# Nanobody recognition of a YolD-like protein

The target is a YolD-like family protein from Kurthia, and the sequence used here may represent a single domain of it. The binding site is largely helical, bordered by strand and loop residues, and mixes hydrophobic with charged side chains.

Target sequence: MKEKCFDIAFTEEEVKEFLDLMDMEPKNNRQLPHMFPMIACKFAQELYIWSSPPILRKQNCIMYETMYVNHVYHVKIYITNPIKKRHIMYVQQIIKIYDEEKCLFEGESDLIWNDISSL

Starting nanobody (VHH, 119 residues): QWQLVESGGGLVQAGGSLRLSCTASGFLFSFSNFGWYRQTAGNEREWVAFINPGGGTNYADSVKGRFTISRDNAKNTVYLQMNSLKPEDTAVYYCAADGPFTPGPPDYWGQGTPVTVSS

Folding the sequences together gives this model.
């Protein structure tokens, strides 16, 4: 089973840069935008090989409670539901983010590869 | 806006060492994956090395044990330390980065820095 757990804190500067990239106006610079925590999925790259990177097909997320800058969260990322058809691997990547024991955020990404050996 | 600038290439004798640098601007650097690729005339770009936001790395078999990729988030800079260089390492070396949300193929490329290893 492929899983990664780590702690992360998001800075005000990182949120500002994200909002600028998405051409969005900040409503509160201490609160995380609803999609922003999905960027922590970038830390799961050691689960994949860059020489045969996956293609993102679909991504969804839910923020159950407001999250804040400079607060340390616990992140869990794992792969579920692998399906192989011919030379194509279909997987779903799940991210869950916790404050202590409480899950505040969930996200899912549907990924595909043309080369199953990269898993 | 989004810019990668390589430096440090040049002429070096076989068995020698060289350190390449890649300075990034306009990226969420702390959340970006970076890689090094190389290309010889008439061939496709070949993946060399990869580093994720948390410092996890991978290498092509042809360079394992000789090359080291690293990053300095405070300087927005990625490095490739190349040791025990061989004539077959002669190529134009490119720094590459993926987009903000996907681990997919690199979307952004530097101009390249030529490396020549003489026998």
């Amino acid at each position: 089973m492929k899983e990664k757990c780590f702690d992360i804190a998001f800075t005000e500067e990182e949120v500002k840069e994200f909002l600028d990239l998405m051409d969005m106006e900040p409503k509160n610079n201490r609160q995380l935008p609803h999609m922003f925590p999905m960027i922590a999925c970038k830390f799961a790259q050691e689960l994949y090989i860059w020489s045969s990177p996956p293609i993102l097909r679909k991504q969804n997320c839910i923020m159950y409670e407001t999250m804040y800058v400079n607060h340390v969260y616990h992140v869990k990322i794992y792969i579920t539901n692998p399906i192989k058809k011919r030379h194509i691997m279909y997987v779903q990547q799940i991210i869950k983010i916790y404050d202590e024991e409480k899950c505040l955020f969930e996200g899912e990404s549907d990924l595909i590869w043309n080369d199953i050996s990269s898993l | 806006q989004w810019q990668l600038v390589e430096s440090g290439g040049g002429l070096v004798q076989a068995g020698g060492s060289l350190r390449l640098s890649c300075t990034a601007s306009g990226f969420l650097f702390s959340f970006s994956n970076f890689g090094w690729y190389r290309q010889t005339a008439g061939n496709e770009r070949e993946w060399v090395a990869f580093i994720n936001p948390g410092g996890g790395t991978n290498y092509a078999d042809s360079v394992k044990g000789r090359f080291t990729i690293s990053r300095d988030n405070a300087k927005n800079t990625v490095y490739l330390q190349m040791n025990s260089l061989k004539p077959e390492d002669t190529a134009v070396y490119y720094c590459a980065a993926d987009g903000p949300f996907t681990p997919g193929p690199p979307d952004y490329w530097g101009q390249g820095t030529p490396v020549t290893v003489s026998s």

Residues are numbered sequentially along each chain, without an antibody numbering scheme. All structures are predictions, and the binding outcomes are computed from them rather than measured.

In the starting design, CDR1 lies against target residues including F10, E14, F18 and I39. CDR2 meets the target's K42, F43, Q45 and E46, while CDR3 reaches from target F18 across K42 to the loop around W50. Each variant is made from, and compared with, the current lead, which is initially the starting design.

## 1. N52A + P100V

N52A + P100V leaves predicted binding about the same, and the starting design remains the lead. In CDR2, alanine cannot keep the asparagine's hydrogen bond to target E46. In CDR3, the proline only grazes the target, whereas valine rests on target F18 and L21 and makes a backbone hydrogen bond to K42. The binder's neighbouring F101 loses target M22. Gains and losses may cancel.

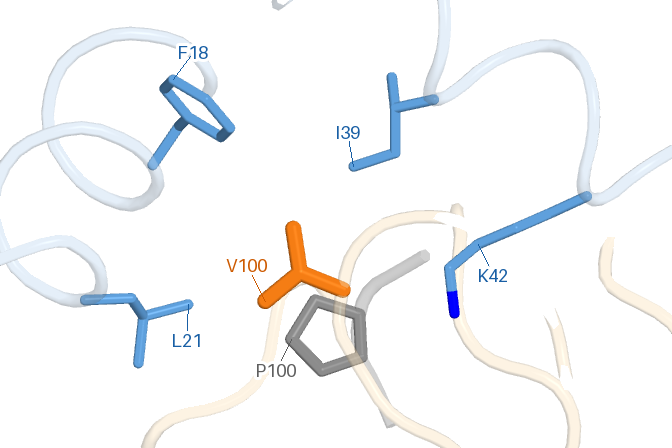
P100V is shown with the old side chain in gray, the new one in orange, and target F18, L21, I39 and K42 in blue. Each close-up shows one of several predicted models, with close polar atoms joined by dashes; the text follows the consensus of the predictions, so the two can differ.

## 2. F31S

With F31S, the nanobody is predicted to bind worse, and the change is dropped. This CDR1 phenylalanine sits among target I8, F10, E14, I39 and F43, a mostly hydrophobic group. The serine variant has no reliable modelled pose, but so small and polar a side chain probably leaves that surface uncovered.

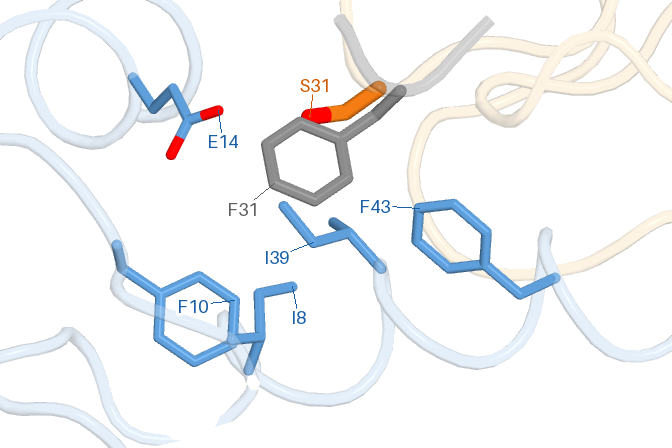
F31S is shown with target I8, F10, E14, I39 and F43.

## 3. N52R + F101M

The pair N52R + F101M is predicted to bind worse and is set aside. In the lead, CDR2's N52 hydrogen-bonds to target E46, and CDR3's F101 lies against target F18 and M22. The variant cannot be placed with confidence. Arginine may be too bulky, or flexible methionine may be a poor substitute for a flat ring, and the two effects cannot be separated.

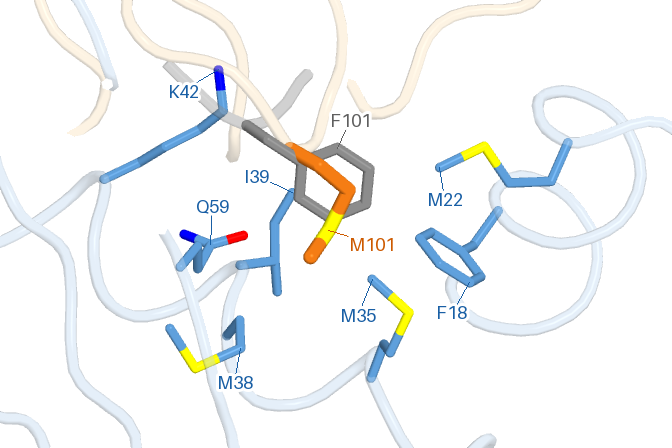
F101M appears among target residues including F18, M22, M35 and M38.

## 4. N52A + P105L

N52A + P105L is predicted to bind far better and becomes the current lead. Binder position 52 trades its hydrogen bond to target E46 for packing against Q45. In CDR3, the proline rests on target P53, whereas leucine only brushes target P53, P54 and I55. Binder F101 and T102 also lose their packing on target M22 and L56, respectively.

These contacts do not explain so large a gain. N52A also occurs in the neutral first variant, which hints at a role for P105L, but neither change is tested alone.

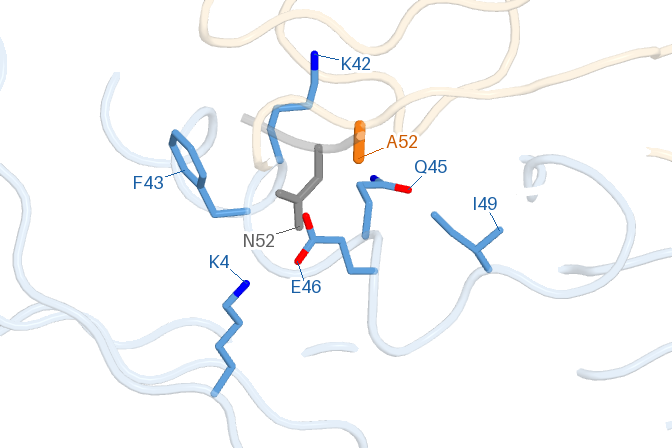
N52A is shown near target K42, F43, Q45 and E46.

## 5. P53S

Changing the binder by P53S makes predicted binding far worse, so the proline stays. In the lead, this CDR2 residue presses against target K42 and F43; with serine, no dependable pose emerges. Proline offers both a nonpolar ring and a restrained backbone, and the loss of either could matter.

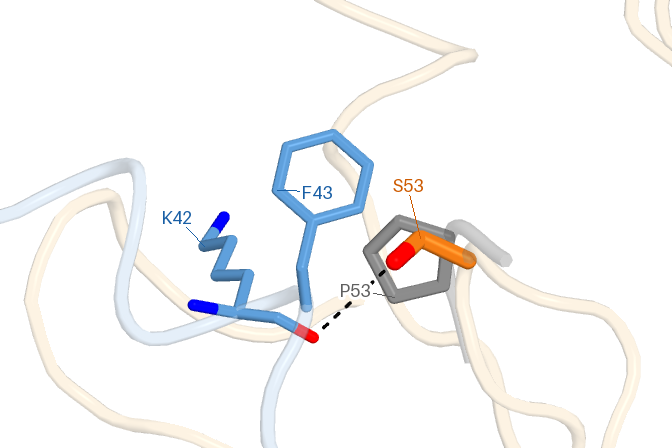
The binder change P53S is shown beside target K42 and F43.

## 6. G56K + G104A

The variant G56K + G104A is predicted to bind worse and is not kept. In CDR2, lysine reaches target E46 where glycine has no stable contact. In CDR3, alanine meets target P54 where glycine skims target P53. Binder N33 and T102 gain contacts, while binder P103 moves from target P54 to Y48. The added contacts do not account for the decline, though the loops may depend on glycine's backbone freedom.

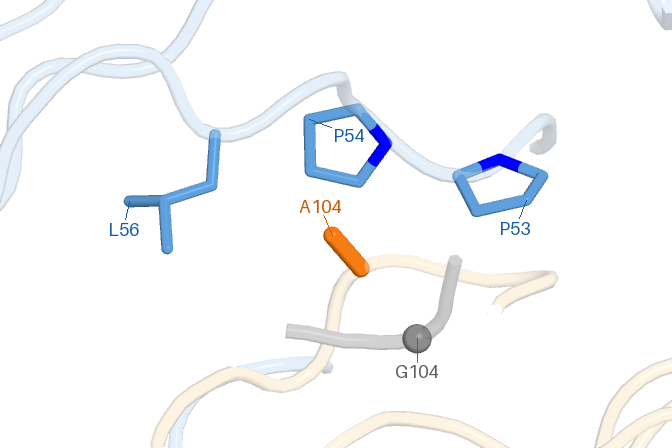
G104A is shown with target P53, P54 and L56.

## 7. P53Q + P100Y

Predicted binding is far worse with P53Q + P100Y, and the lead stands. There, binder P53 contacts target K42 and F43, and binder P100 now sits on target F18, L21 and M22. The variant's pose is uncertain. Both changes put larger, more mobile side chains in place of compact rings. Given the P53S result, losing the CDR2 proline might be enough by itself.

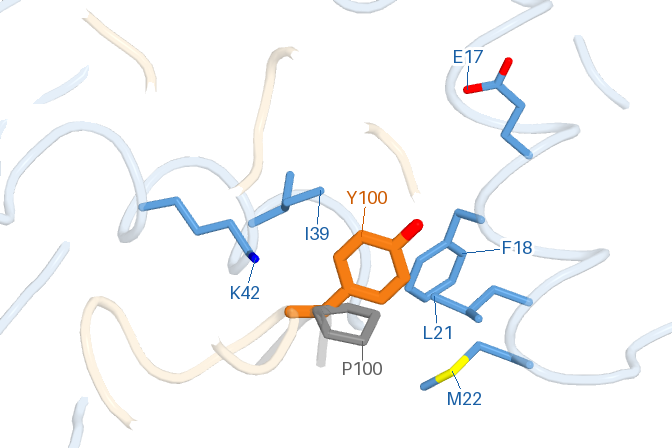
P100Y appears with target residues including F18, L21, M22 and K42.

## 8. S32Y

S32Y is predicted to bind far worse and is discarded. The CDR1 serine makes only glancing contact with target K42, and the tyrosine variant yields no trustworthy pose. A plausible inference is that there is little room here: a lightly engaged side chain does not necessarily have empty space beside it.

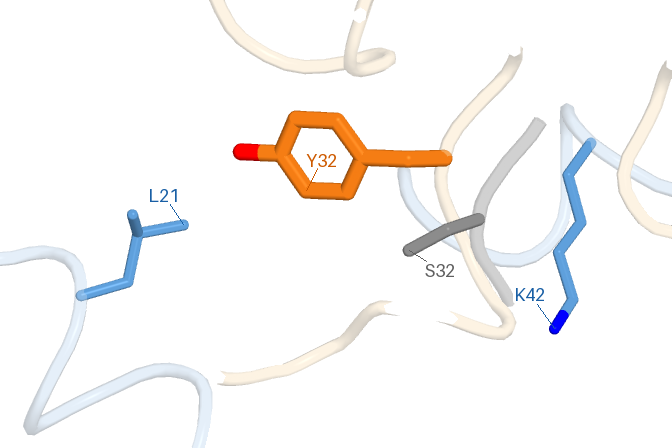
S32Y is shown with target L21 and K42.

## 9. A52G + T102S

A52G + T102S makes little difference to predicted binding, so the lead is retained. Removing the methyl group at binder position 52 loosens its contact with target Q45. In CDR3, serine makes a backbone hydrogen bond to target K42, which the threonine only grazes. The effects may offset each other, or both may be small.

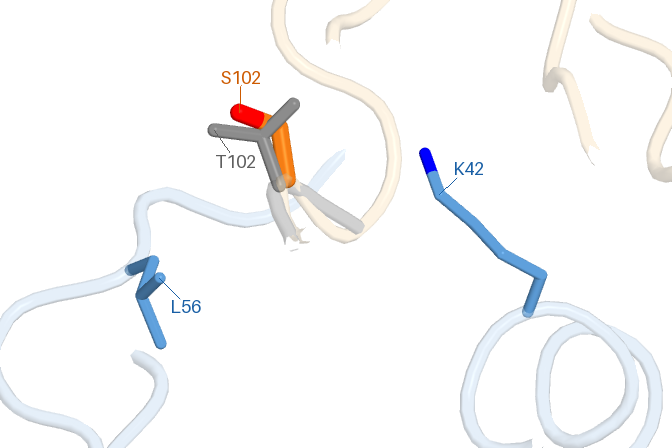
T102S is shown beside target K42 and L56.

## 10. S30R

With S30R, the nanobody is predicted to bind better, and this variant becomes the current lead. The CDR1 serine scarcely reaches target E14 and F43. Arginine forms a salt bridge with target E14 and a hydrogen bond to the backbone of A9. Its length and positively charged tip probably explain the gain, letting one side chain engage both an acid and the main chain.

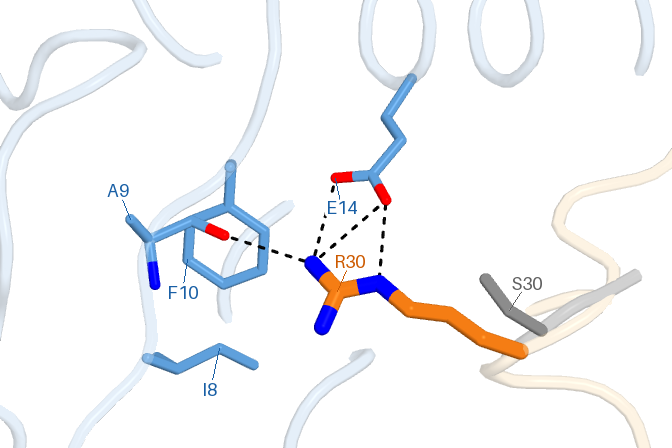
S30R is shown with target I8, A9, F10 and E14.

## 11. F101S + Y108H

The CDR3 pair F101S + Y108H is predicted to bind far worse and is rejected. In the lead, F101 nestles against target F18, M35 and M38, while Y108 lightly touches target L21. Neither replacement holds a stable contact, and binder P100, T102 and P103 lose interactions too. Removing the phenylalanine from its hydrophobic patch is the likelier cause, although it is not isolated.

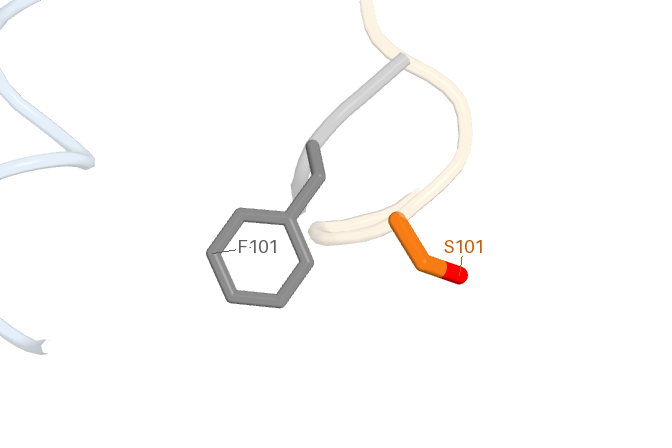
F101S is shown with the old binder laid onto the new pose and no target residue near enough to draw.

## 12. F27N + Y108I

F27N + Y108I gives worse predicted binding, leaving the lead in place. In CDR1, phenylalanine only brushes target E17, whereas asparagine hydrogen-bonds to it and also contacts E13. Isoleucine gives up the tyrosine's light touch on target L21. Elsewhere, binder W2 loses target L21, binder L28 loses target F18, and binder F101 shifts from target M38 to M22. The new polar contacts apparently do not repay the disturbed hydrophobic packing.

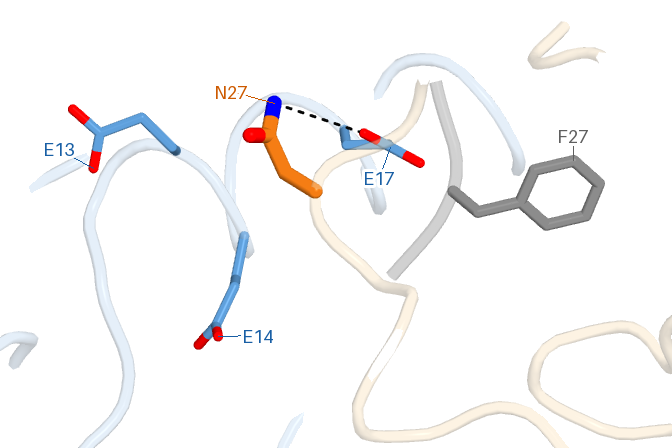
F27N is shown with target E13, E14 and E17, the old binder laid onto the new pose.

## 13. L28F + R30L

Combining L28F + R30L in CDR1 makes predicted binding far worse, and neither change is kept. The lead's L28 contacts target E14, E17, F18, F36 and I39; phenylalanine loses E17 and F18. Leucine at binder position 30 can form neither the salt bridge to target E14 nor the hydrogen bond to A9. CDR3 also loses contacts with target K42 and P54. Removing the arginine probably contributes, and the larger ring may add a poor fit.

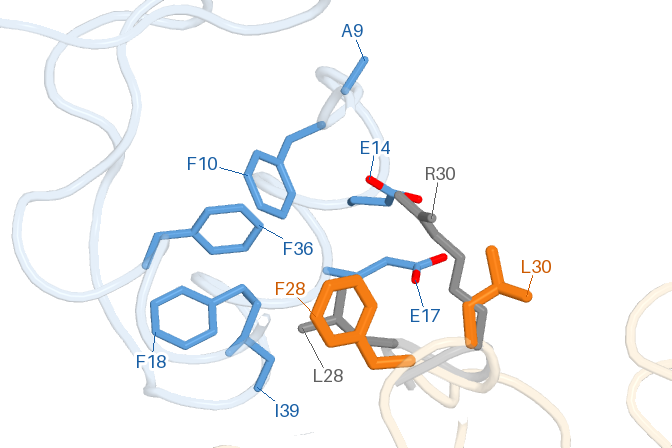
L28F + R30L is shown with target residues including A9, E14, E17, F18 and I39.

## 14. F31E + Y108L

F31E + Y108L is predicted to bind far worse, so the lead is unchanged. Glutamate replaces the CDR1 ring with a negative charge close to target E14, and the CDR3 leucine finds no lasting contact. The pose shifts: CDR3 gains some contacts, but binder L28 loses target E14 and F18, and binder R30 loses its bond to target A9. Lost packing and charge repulsion at position 31 are plausible causes, consistent with the effect of F31S.

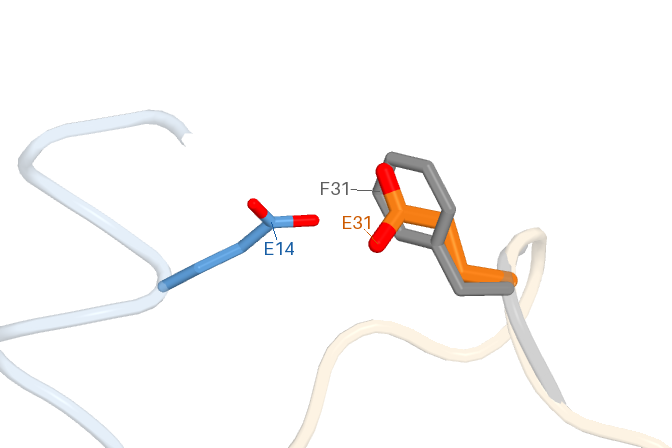
F31E is shown beside target E14, with the old binder laid onto the new pose.

## 15. L28I + T102S

The pair L28I + T102S is predicted to bind better and is carried forward as the current lead. In CDR1, isoleucine keeps the leucine's contacts with target E14, E17, F18 and I39, but not F36. In CDR3, serine preserves the backbone hydrogen bond to target K42 that threonine makes in the preceding lead, and binder P103 gains one to target Q45.

A subtle adjustment of fit may be responsible. T102S also appears in a neutral variant, alongside A52G, so neither change can take sole credit.

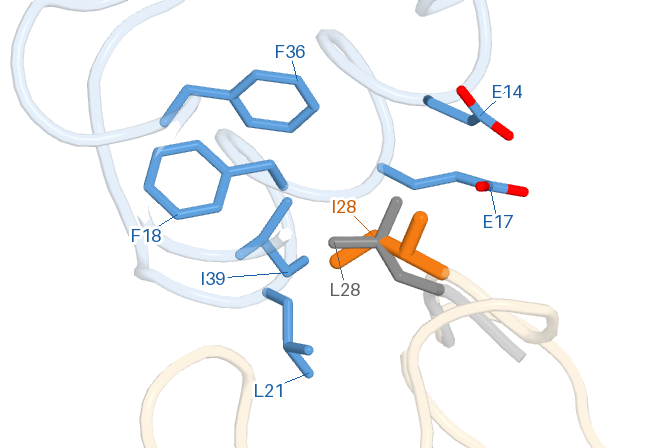
L28I appears among target E14, E17, F18, L21, F36 and I39.

## 16. F31D + A52H

With F31D + A52H, predicted binding is far worse, and the lead is retained. Its F31 is surrounded by target I8, F10, I39, A40, K42 and F43, while its A52 just reaches target Q45. The variant cannot be positioned reliably. Aspartate is probably ill suited to the ring's hydrophobic surroundings, as serine and glutamate seem to be, although histidine may also crowd CDR2.

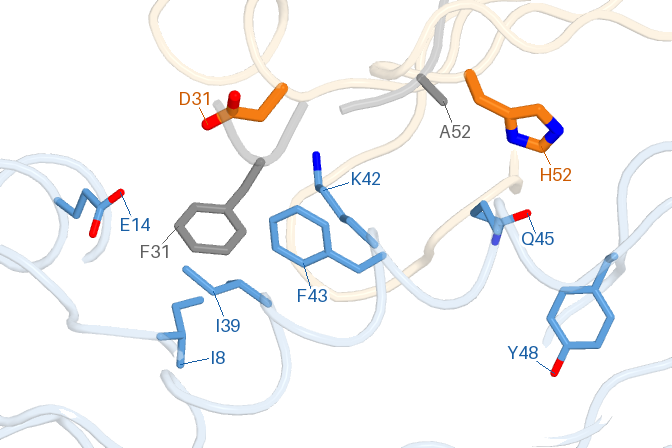
F31D + A52H is shown with target residues including I8, E14, I39, F43 and Q45.

## 17. F27R

F27R is predicted to bind far worse and is not adopted. The CDR1 phenylalanine skims target E17 and L21, whereas arginine lies against E17 and makes a backbone hydrogen bond to it. Binder I28 also gains a bond to target E17 but loses F18 and I39, and binder Y108 loses target L21. As with F27N, closer engagement of this glutamate seems to draw CDR1 away from the hydrophobic surface.

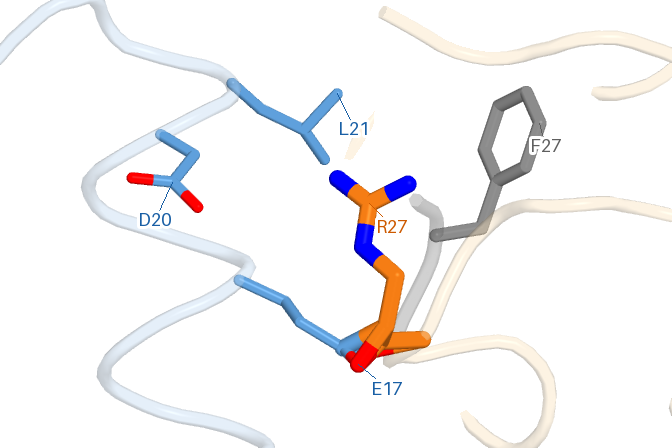
F27R is shown with target E17, D20 and L21.

## The best design and what the target favors

The best design overall is variant 15, which carries L28I + S30R + N52A + T102S + P105L relative to the start. It is predicted to bind far better than the starting design, and its interface is modelled with confidence.

Final sequence: QWQLVESGGGLVQAGGSLRLSCTASGFIFRFSNFGWYRQTAGNEREWVAFIAPGGGTNYADSVKGRFTISRDNAKNTVYLQMNSLKPEDTAVYYCAADGPFSPGLPDYWGQGTPVTVSS

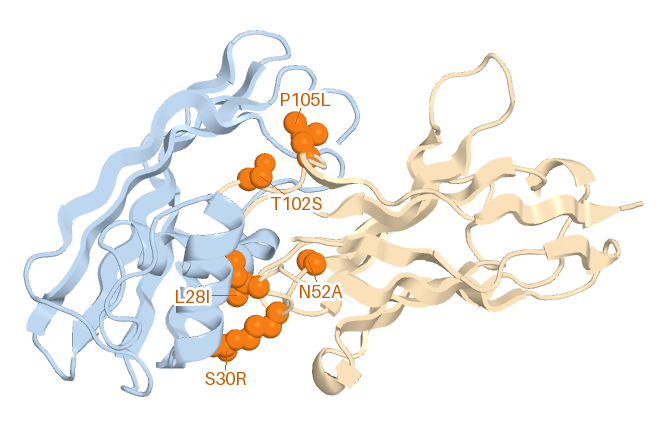
The whole final complex is shown with the target in pale blue, the binder in pale orange, and side chains that differ from the start as orange spheres.

In CDR1, the predictions favor a hydrophobic ring at position 31, facing target I8, F10, I39 and F43, and a branched aliphatic residue at 28, facing target F18 and I39. Arginine at binder position 30 adds polar links to target E14 and A9. In CDR2, they favor proline at 53 and accept a small residue at 52.

In CDR3, the favored design covers target F18, L21, M22, M35 and M38 with nonpolar P100 and aromatic F101. It holds target K42 through a salt bridge from binder D98 and backbone hydrogen bonds from G99 and S102, joined by one from F31. Leucine at binder position 105 belongs to the favored combination, though its contacts do not show why.

The predictions argue against small polar or acidic residues at binder position 31, a bulky one at 32, and replacement of the binder's P53 or F101, the latter tested only in pairs. They also disfavor polar replacements for binder F27, whose new hydrogen bonds come with a loss of hydrophobic packing nearby.